The site on this STAS/SEC14 domain-containing protein from Eubacteriales posed a mixed chemical problem: a helical minibinder of 91 residues had to cover a lysine-rich loop, nearby helices and a short strand, where charged and polar groups lay beside hydrophobic side chains. All structures, and every gain, loss or absence of effect described here, were estimated by computation rather than measured.

Target sequence: MELIHTINKPEGYCGIIKGRNILKSAGVGVWKPEYVEDLIKNLLELAKNFQGEDFAYIADPSNMSPILSKETSAAFTKLHSVLGKAGCKAVAFLDGNTAAMKLQSQKHQNLSEVKEMLVLHFKTEEEALNWLGEMGI

Starting binder: SELRRLIRKARRLLRRIDRVKAKIRRVIAKIDANGGPDPDSRPPFNRLQRQVNKLYLEYFFVDKRIRRLKRELFRASGGSGGSPELRALLQ

Folding the sequences together gives this model.
């Protein structure tokens, strides 16, 4: 998989999966709410490349601390709301489908304002990309 | 009309999604009250999450078909949107 328009920070990176309407980000370490706010801004800017078409988002939290402050958790809830409103149809987490990570990500989705965005979990990016291709993304 | 039928189906799916999400929120509240996930909360959470994901996926394809049909009807109208009734439906 190749990323284009990549934005690199010490706390992680984001970009576009080349040839697909798919955003990807990966986080590193203990995340603060301002990192999430910056990620939201960058993902929305990257999504302009899709020109209003349906798109999806792959999130790799595997190198992040699973313990989130209340403020960081609230910022992730905001991320789900913002992406869904922008046309994101699915979020695919590369978290190995563990029970703890599933509950955390689903909590963010279910507390968000978005009603029509899927949240899915996969072990590998290849699995996520294949599944999103079956949605036509 | 096919477009009206699909729009009604999409609305029903969204209402069903809302009901399942309300159940999920209650399970999440219990998990939070208990200080985290517990074995008794996992099966109902997993069942509800599978249920809502199925509904979201169905909604996605219905909505996609609605959007395609709206584009086709708009093209067939010469790009004007046609009659007031058609324009309202294409909204």
């Amino acid at each position: 998989m190749e990323l284009i328009h990549t934005i690199n920070k010490p706390e992680g990176y984001c970009g576009i999966i080349k040839g697909r309407n798919i955003l990807k980000s990966a986080g590193v370490g203990v995340w603060k709410p301002e990192y999430v706010e910056d990620l939201i801004k960058n993902l929305l800017e990257l999504a302009k490349n899709f020109q209003g078409e349906d798109f999806a988002y792959i999130a790799d939290p595997s190198n992040m601390s699973p313990i989130l402050s209340k403020e960081t958790s609230a910022a992730f809830t905001k991320l789900h709301s913002v992406l869904g409103k922008a046309g994101c149809k699915a979020v695919a987490f590369l978290d190995g489908n563990t029970a703890a990570m599933k509950l955390q990500s689903q909590k963010h989705q279910n507390l968000s304002e978005v009603k029509e965005m899927l949240v899915l979990h996969f072990k590998t990016e290849e699995e996520a990309l294949n599944w999103l291709g079956e949605m036509g993304i | 009309s096919e477009l009206r039928r699909l729009i009604r189906k999409a609305r029903r799916l969204l209402r069903r999604i809302d009901r399942v999400k309300a159940k999920i929120r209650r399970v999440i509240a219990k998990i939070d009250a208990n200080g985290g996930p517990d074995p008794d909360s996992r099966p109902p959470f997993n069942r509800l999450q599978r249920q809502v994901n199925k509904l979201y996926l169905e909604y996605f394809f219905v909505d996609k078909r609605i959007r395609r049909l709206k584009r086709e009807l708009f093209r067939a109208s010469g790009g004007s949107g046609g009659s007031p009734e058609l324009r309202a439906l294409l909204q």

Each variant was made from the incumbent, the best design up to that point, and compared with it. All substitutions were in the binder.

Tyr56 to Gln, in helix 2, was predicted to improve binding. Tyrosine had lain against the target from Lys115 to Leu118 and hydrogen-bonded to the Lys115 backbone. Glutamine kept that bond, added one to the Met117 backbone and still touched Glu116 and Leu118. Its amide, which can both donate and accept hydrogen bonds, probably suited this exposed main chain. The variant became the incumbent.

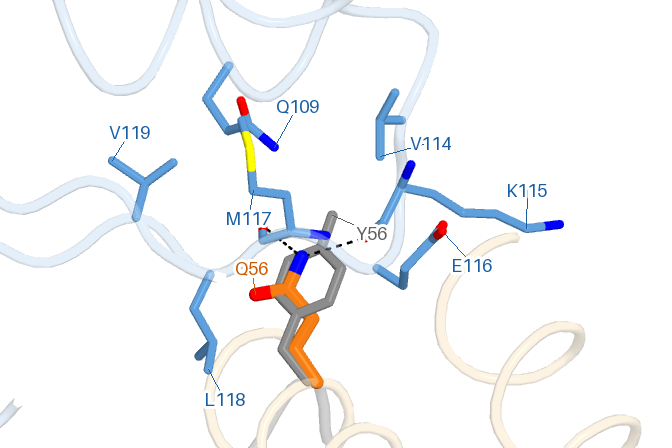
Tyr56 to Gln beside target Lys115 to Leu118, with the old side chain gray, the new one orange and target residues blue. Dashes in these pictures mark polar contacts in a single prediction; some don't hold up in repeat predictions, and the text doesn't count them.

Predicted binding was improved by Lys21 to Arg with Leu90 to Asn. In helix 1, lysine had bonded to the backbone of target Gln109; arginine also reached those of Asn110 and Ser112, while binder Arg25 gained bonds to the Leu111 and Ser112 backbones. A guanidinium can bridge several carbonyls where a helix ends. Position 90, in helix 3, made no lasting target contact, so arginine was the likelier cause, though it was not tested alone. Both substitutions were carried forward.

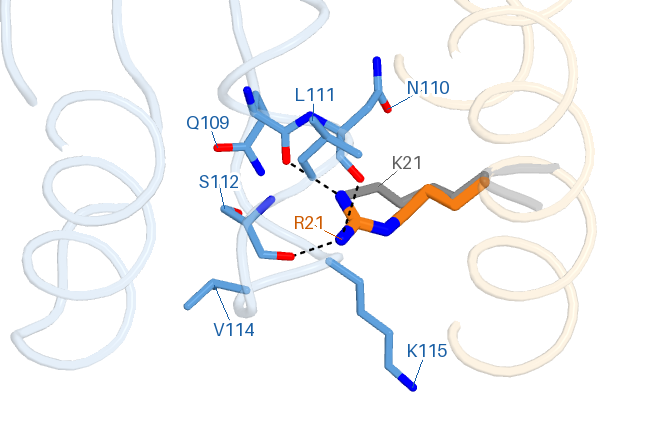
Lys21 to Arg beside target Gln109, Asn110, Ser112 and Lys115.

Phe45 to Val left predicted binding essentially unchanged. The smaller helix 2 side chain lost target Leu103 but kept Gln106, to which binder Asn46 gained a hydrogen bond. The ring appeared dispensable, but the incumbent stayed, as it did after every tie.

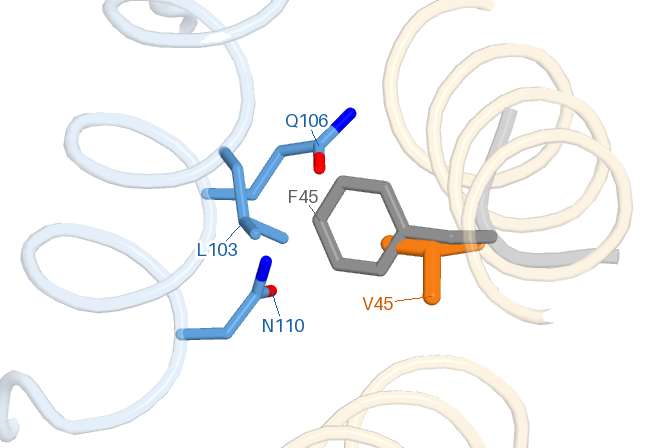
Phe45 to Val near target Leu103 and Gln106.

Ile31 to Met with Gln56 to Trp was disfavored by the calculation. Methionine, in helix 1, rested on target Leu103, which isoleucine had only grazed. Tryptophan spread onto target Lys89 and Met135 and bonded to the Glu116 backbone, but gave up the bonds to Lys115 and Met117. Broader coverage may have been a poor trade for those bonds, although the substitutions were not separated.

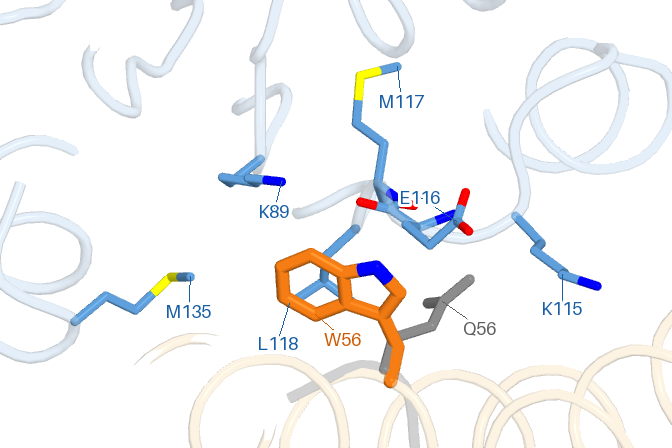
Gln56 to Trp among target Lys89, Lys115 to Leu118, and Met135.

Leu14 to Met was predicted to be harmless. This helix 1 position kept its contact with target Lys115 and extended to Glu116, apparently gaining little from more nonpolar contact with these charged residues.

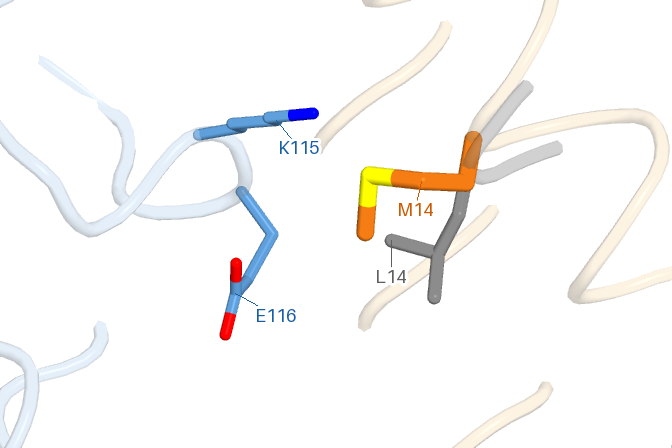
Leu14 to Met beside target Lys115 and Glu116.

The calculation was indifferent to Asp40 to Glu with Leu89 to Ala. Neither binder position, in helices 2 and 3 respectively, engaged the target consistently before or after.

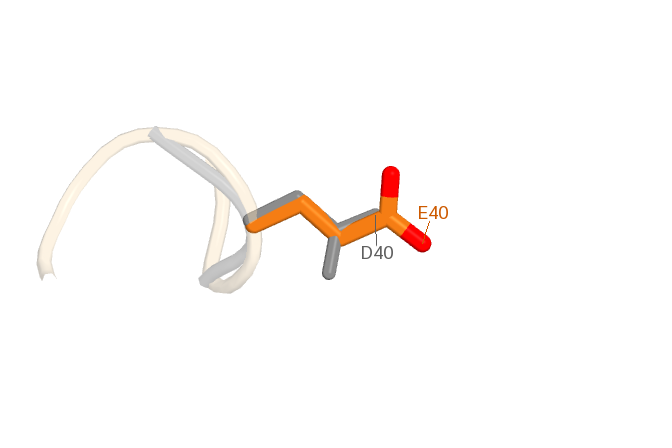
Asp40 to Glu, with no target residue close enough to be drawn.

Ile7 to Val with Arg21 to Lys was predicted to impair binding. Position 7, in helix 1, remained off the interface. Lysine held the backbone of target Gln109 but lost those of Asn110 and Ser112, and binder Arg25 released Leu111 and Ser112. This reversed the earlier gain in contacts and pointed to position 21.

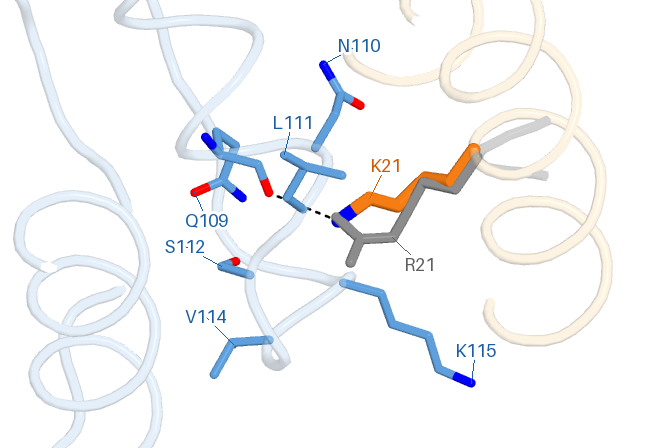
Arg21 to Lys beside target Gln109, Asn110 and Ser112.

With Leu57 to Trp and Lys64 to Ser, both in helix 2, predicted binding was about the same. Tryptophan met the same target residues as leucine, Leu118, Trp131 and Met135, while serine dropped lysine's faint contact with Met135 and Gly136. The hydrophobic patch seemed to accept extra bulk without rewarding it.

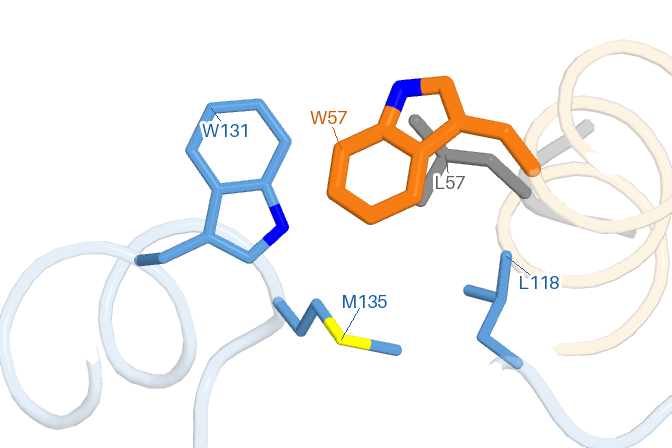
Leu57 to Trp against target Leu118, Trp131 and Met135.

Predicted binding was reduced by Ile17 to Gln with Phe45 to Ile. Glutamine, in helix 1, stayed against target Lys115 and bonded to its backbone, but binder Arg21 lost Lys115 and the Ser112 backbone while gaining that of Val114. Isoleucine lost target Leu103, as valine had without penalty. This suggested, without proving, that the cost arose at position 17.

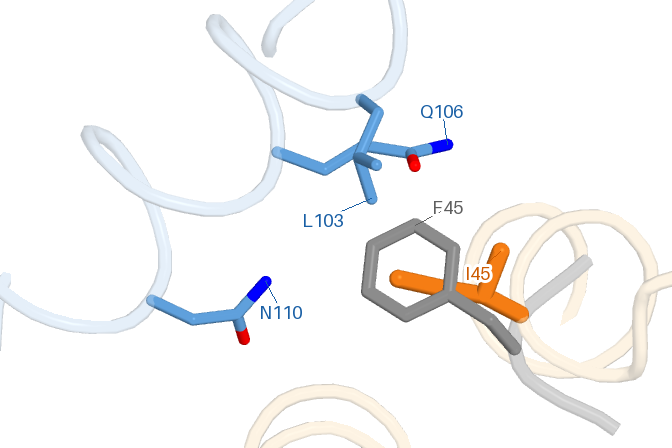
Phe45 to Ile near target Leu103 and Gln106.

Phe45 to His with Arg68 to Lys was predicted to be neutral. The more polar ring preserved contact with target Leu103 and Gln106, and position 68, in helix 2, stayed clear of the target.

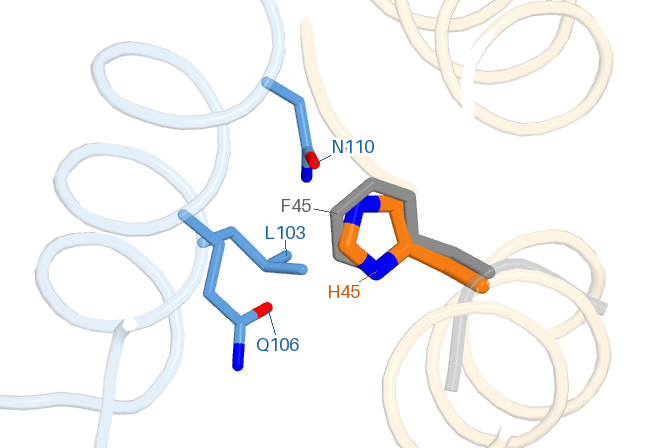
Phe45 to His beside target Leu103 and Gln106.

Gln56 to Met with Phe61 to Trp was predicted to be very harmful. Methionine lay along target Lys115, Glu116 and Leu118 but made no backbone hydrogen bond, and binder Leu14 and Arg21 lost contact with Lys115. Tryptophan, in helix 2, touched target Met135 as phenylalanine had. Covering polar main chain without a bonding partner was a plausible cause, but the larger ring could also have contributed.

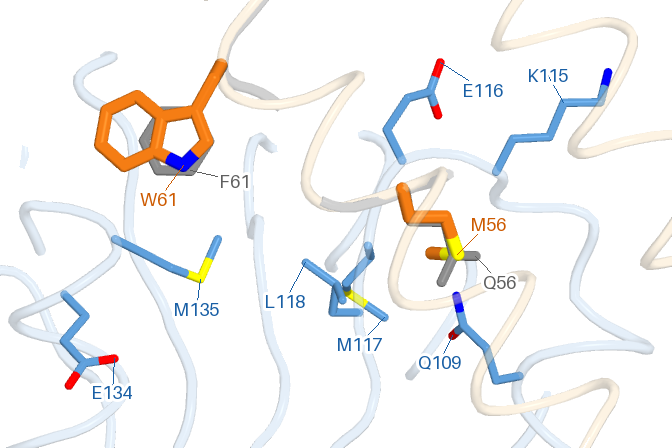
Gln56 to Met and Phe61 to Trp near target Lys115 to Leu118 and Met135.

Arg25 to Gln had no clear effect on predicted binding. Arginine, in helix 1, had bonded to the target backbone at Asn110, Leu111 and Ser112; glutamine bonded only to Asn110, while binder Ile24 and Ile28 found contacts with target Gln106 and Leu103. The Arg25 bonds thus seemed replaceable, and were an unlikely explanation for the effects seen with changes at position 21.

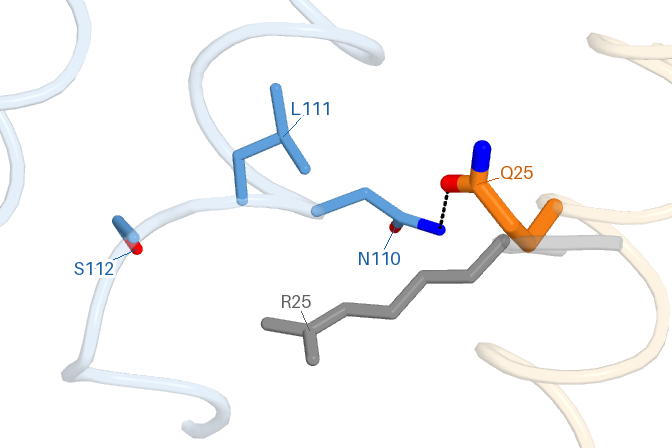
Arg25 to Gln beside target Asn110, Leu111 and Ser112.

The calculation disfavored Arg21 to Lys with Ile31 to Leu. Lysine again lost the backbone bonds to target Asn110 and Ser112, and leucine gave up a marginal contact with Leu103. A similar result with a different accompanying substitution strengthened the case for Arg21.

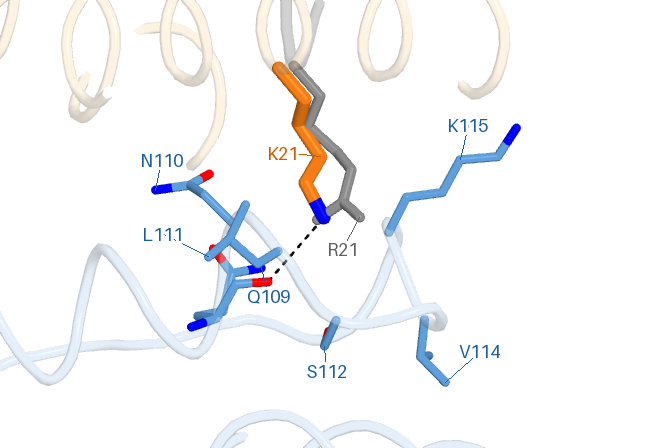
Arg21 to Lys near target Gln109 to Ser112 and Lys115.

Leu57 to Arg was predicted to be neither helpful nor harmful. Arginine kept target Leu118 but left Trp131 and Met135. The contacts did not explain why this loss carried no penalty.

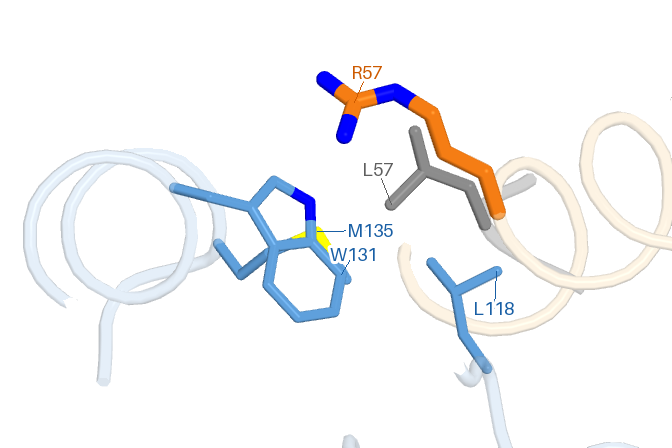
Leu57 to Arg near target Leu118, Trp131 and Met135.

After Asp32 to Trp, predicted binding was unchanged. A salt bridge from helix 1 to target Lys107 gave way to glancing contacts with Leu103 and Lys107. The ion pair may have been worth little, as is common where water competes for both charges.

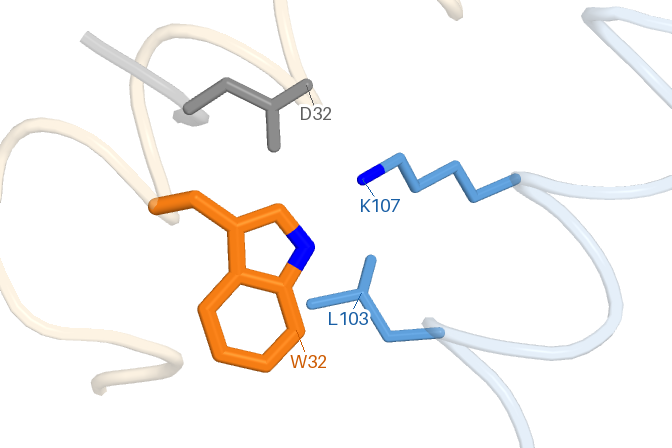
Asp32 to Trp near target Leu103 and Lys107.

Leu57 to Ile was neutral in the calculation. Isoleucine retained target Leu118 and Trp131 but lost Met135, while binder Phe60 gained contact with target Ile137, further evidence that position 57 was permissive.

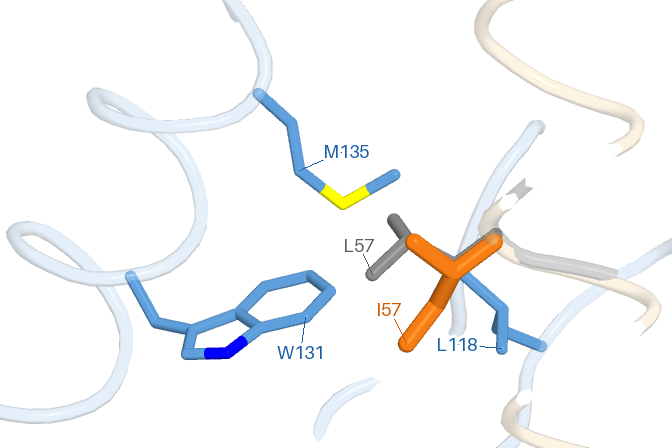
Leu57 to Ile beside target Leu118, Trp131 and Met135.

The best design overall carried Tyr56 to Gln, Lys21 to Arg and Leu90 to Asn. Its predicted binding was greatly improved over the start, and its interface was modelled with confidence.

Final binder: SELRRLIRKARRLLRRIDRVRAKIRRVIAKIDANGGPDPDSRPPFNRLQRQVNKLQLEYFFVDKRIRRLKRELFRASGGSGGSPELRALNQ

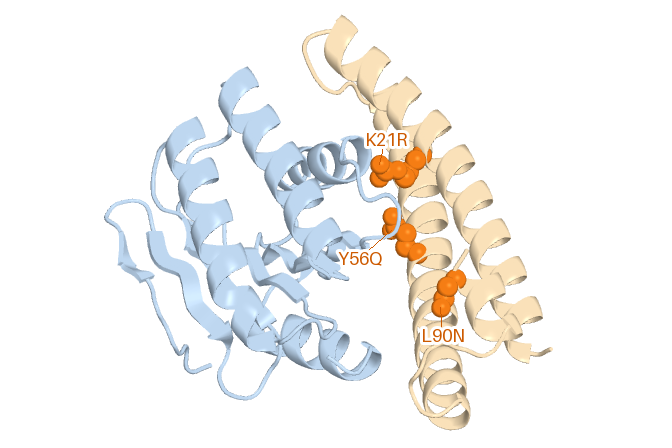
The final complex, with the target pale blue, the binder pale orange and the side chains that differ from the start as orange spheres.

Overall, the predictions favored hydrogen bonding to the target's main chain from two binder positions: a glutamine amide at 56, meeting Lys115 and Met117, and an arginine at 21, meeting Gln109, Asn110 and Ser112. Around these, binder Leu14, Ile17 and Asp18 surrounded target Lys115, and Phe60 and Phe61 covered Met135, although their individual worth was not established. Positions 14, 25, 32, 45 and 57 tolerated substitutions with no predicted gain. The calculations argued against tyrosine at 56 and, from paired substitutions only, against lysine at 21, tryptophan or methionine at 56, glutamine at 17 and possibly tryptophan at 61. Well-placed polar groups appeared to serve this target better than added hydrophobic bulk.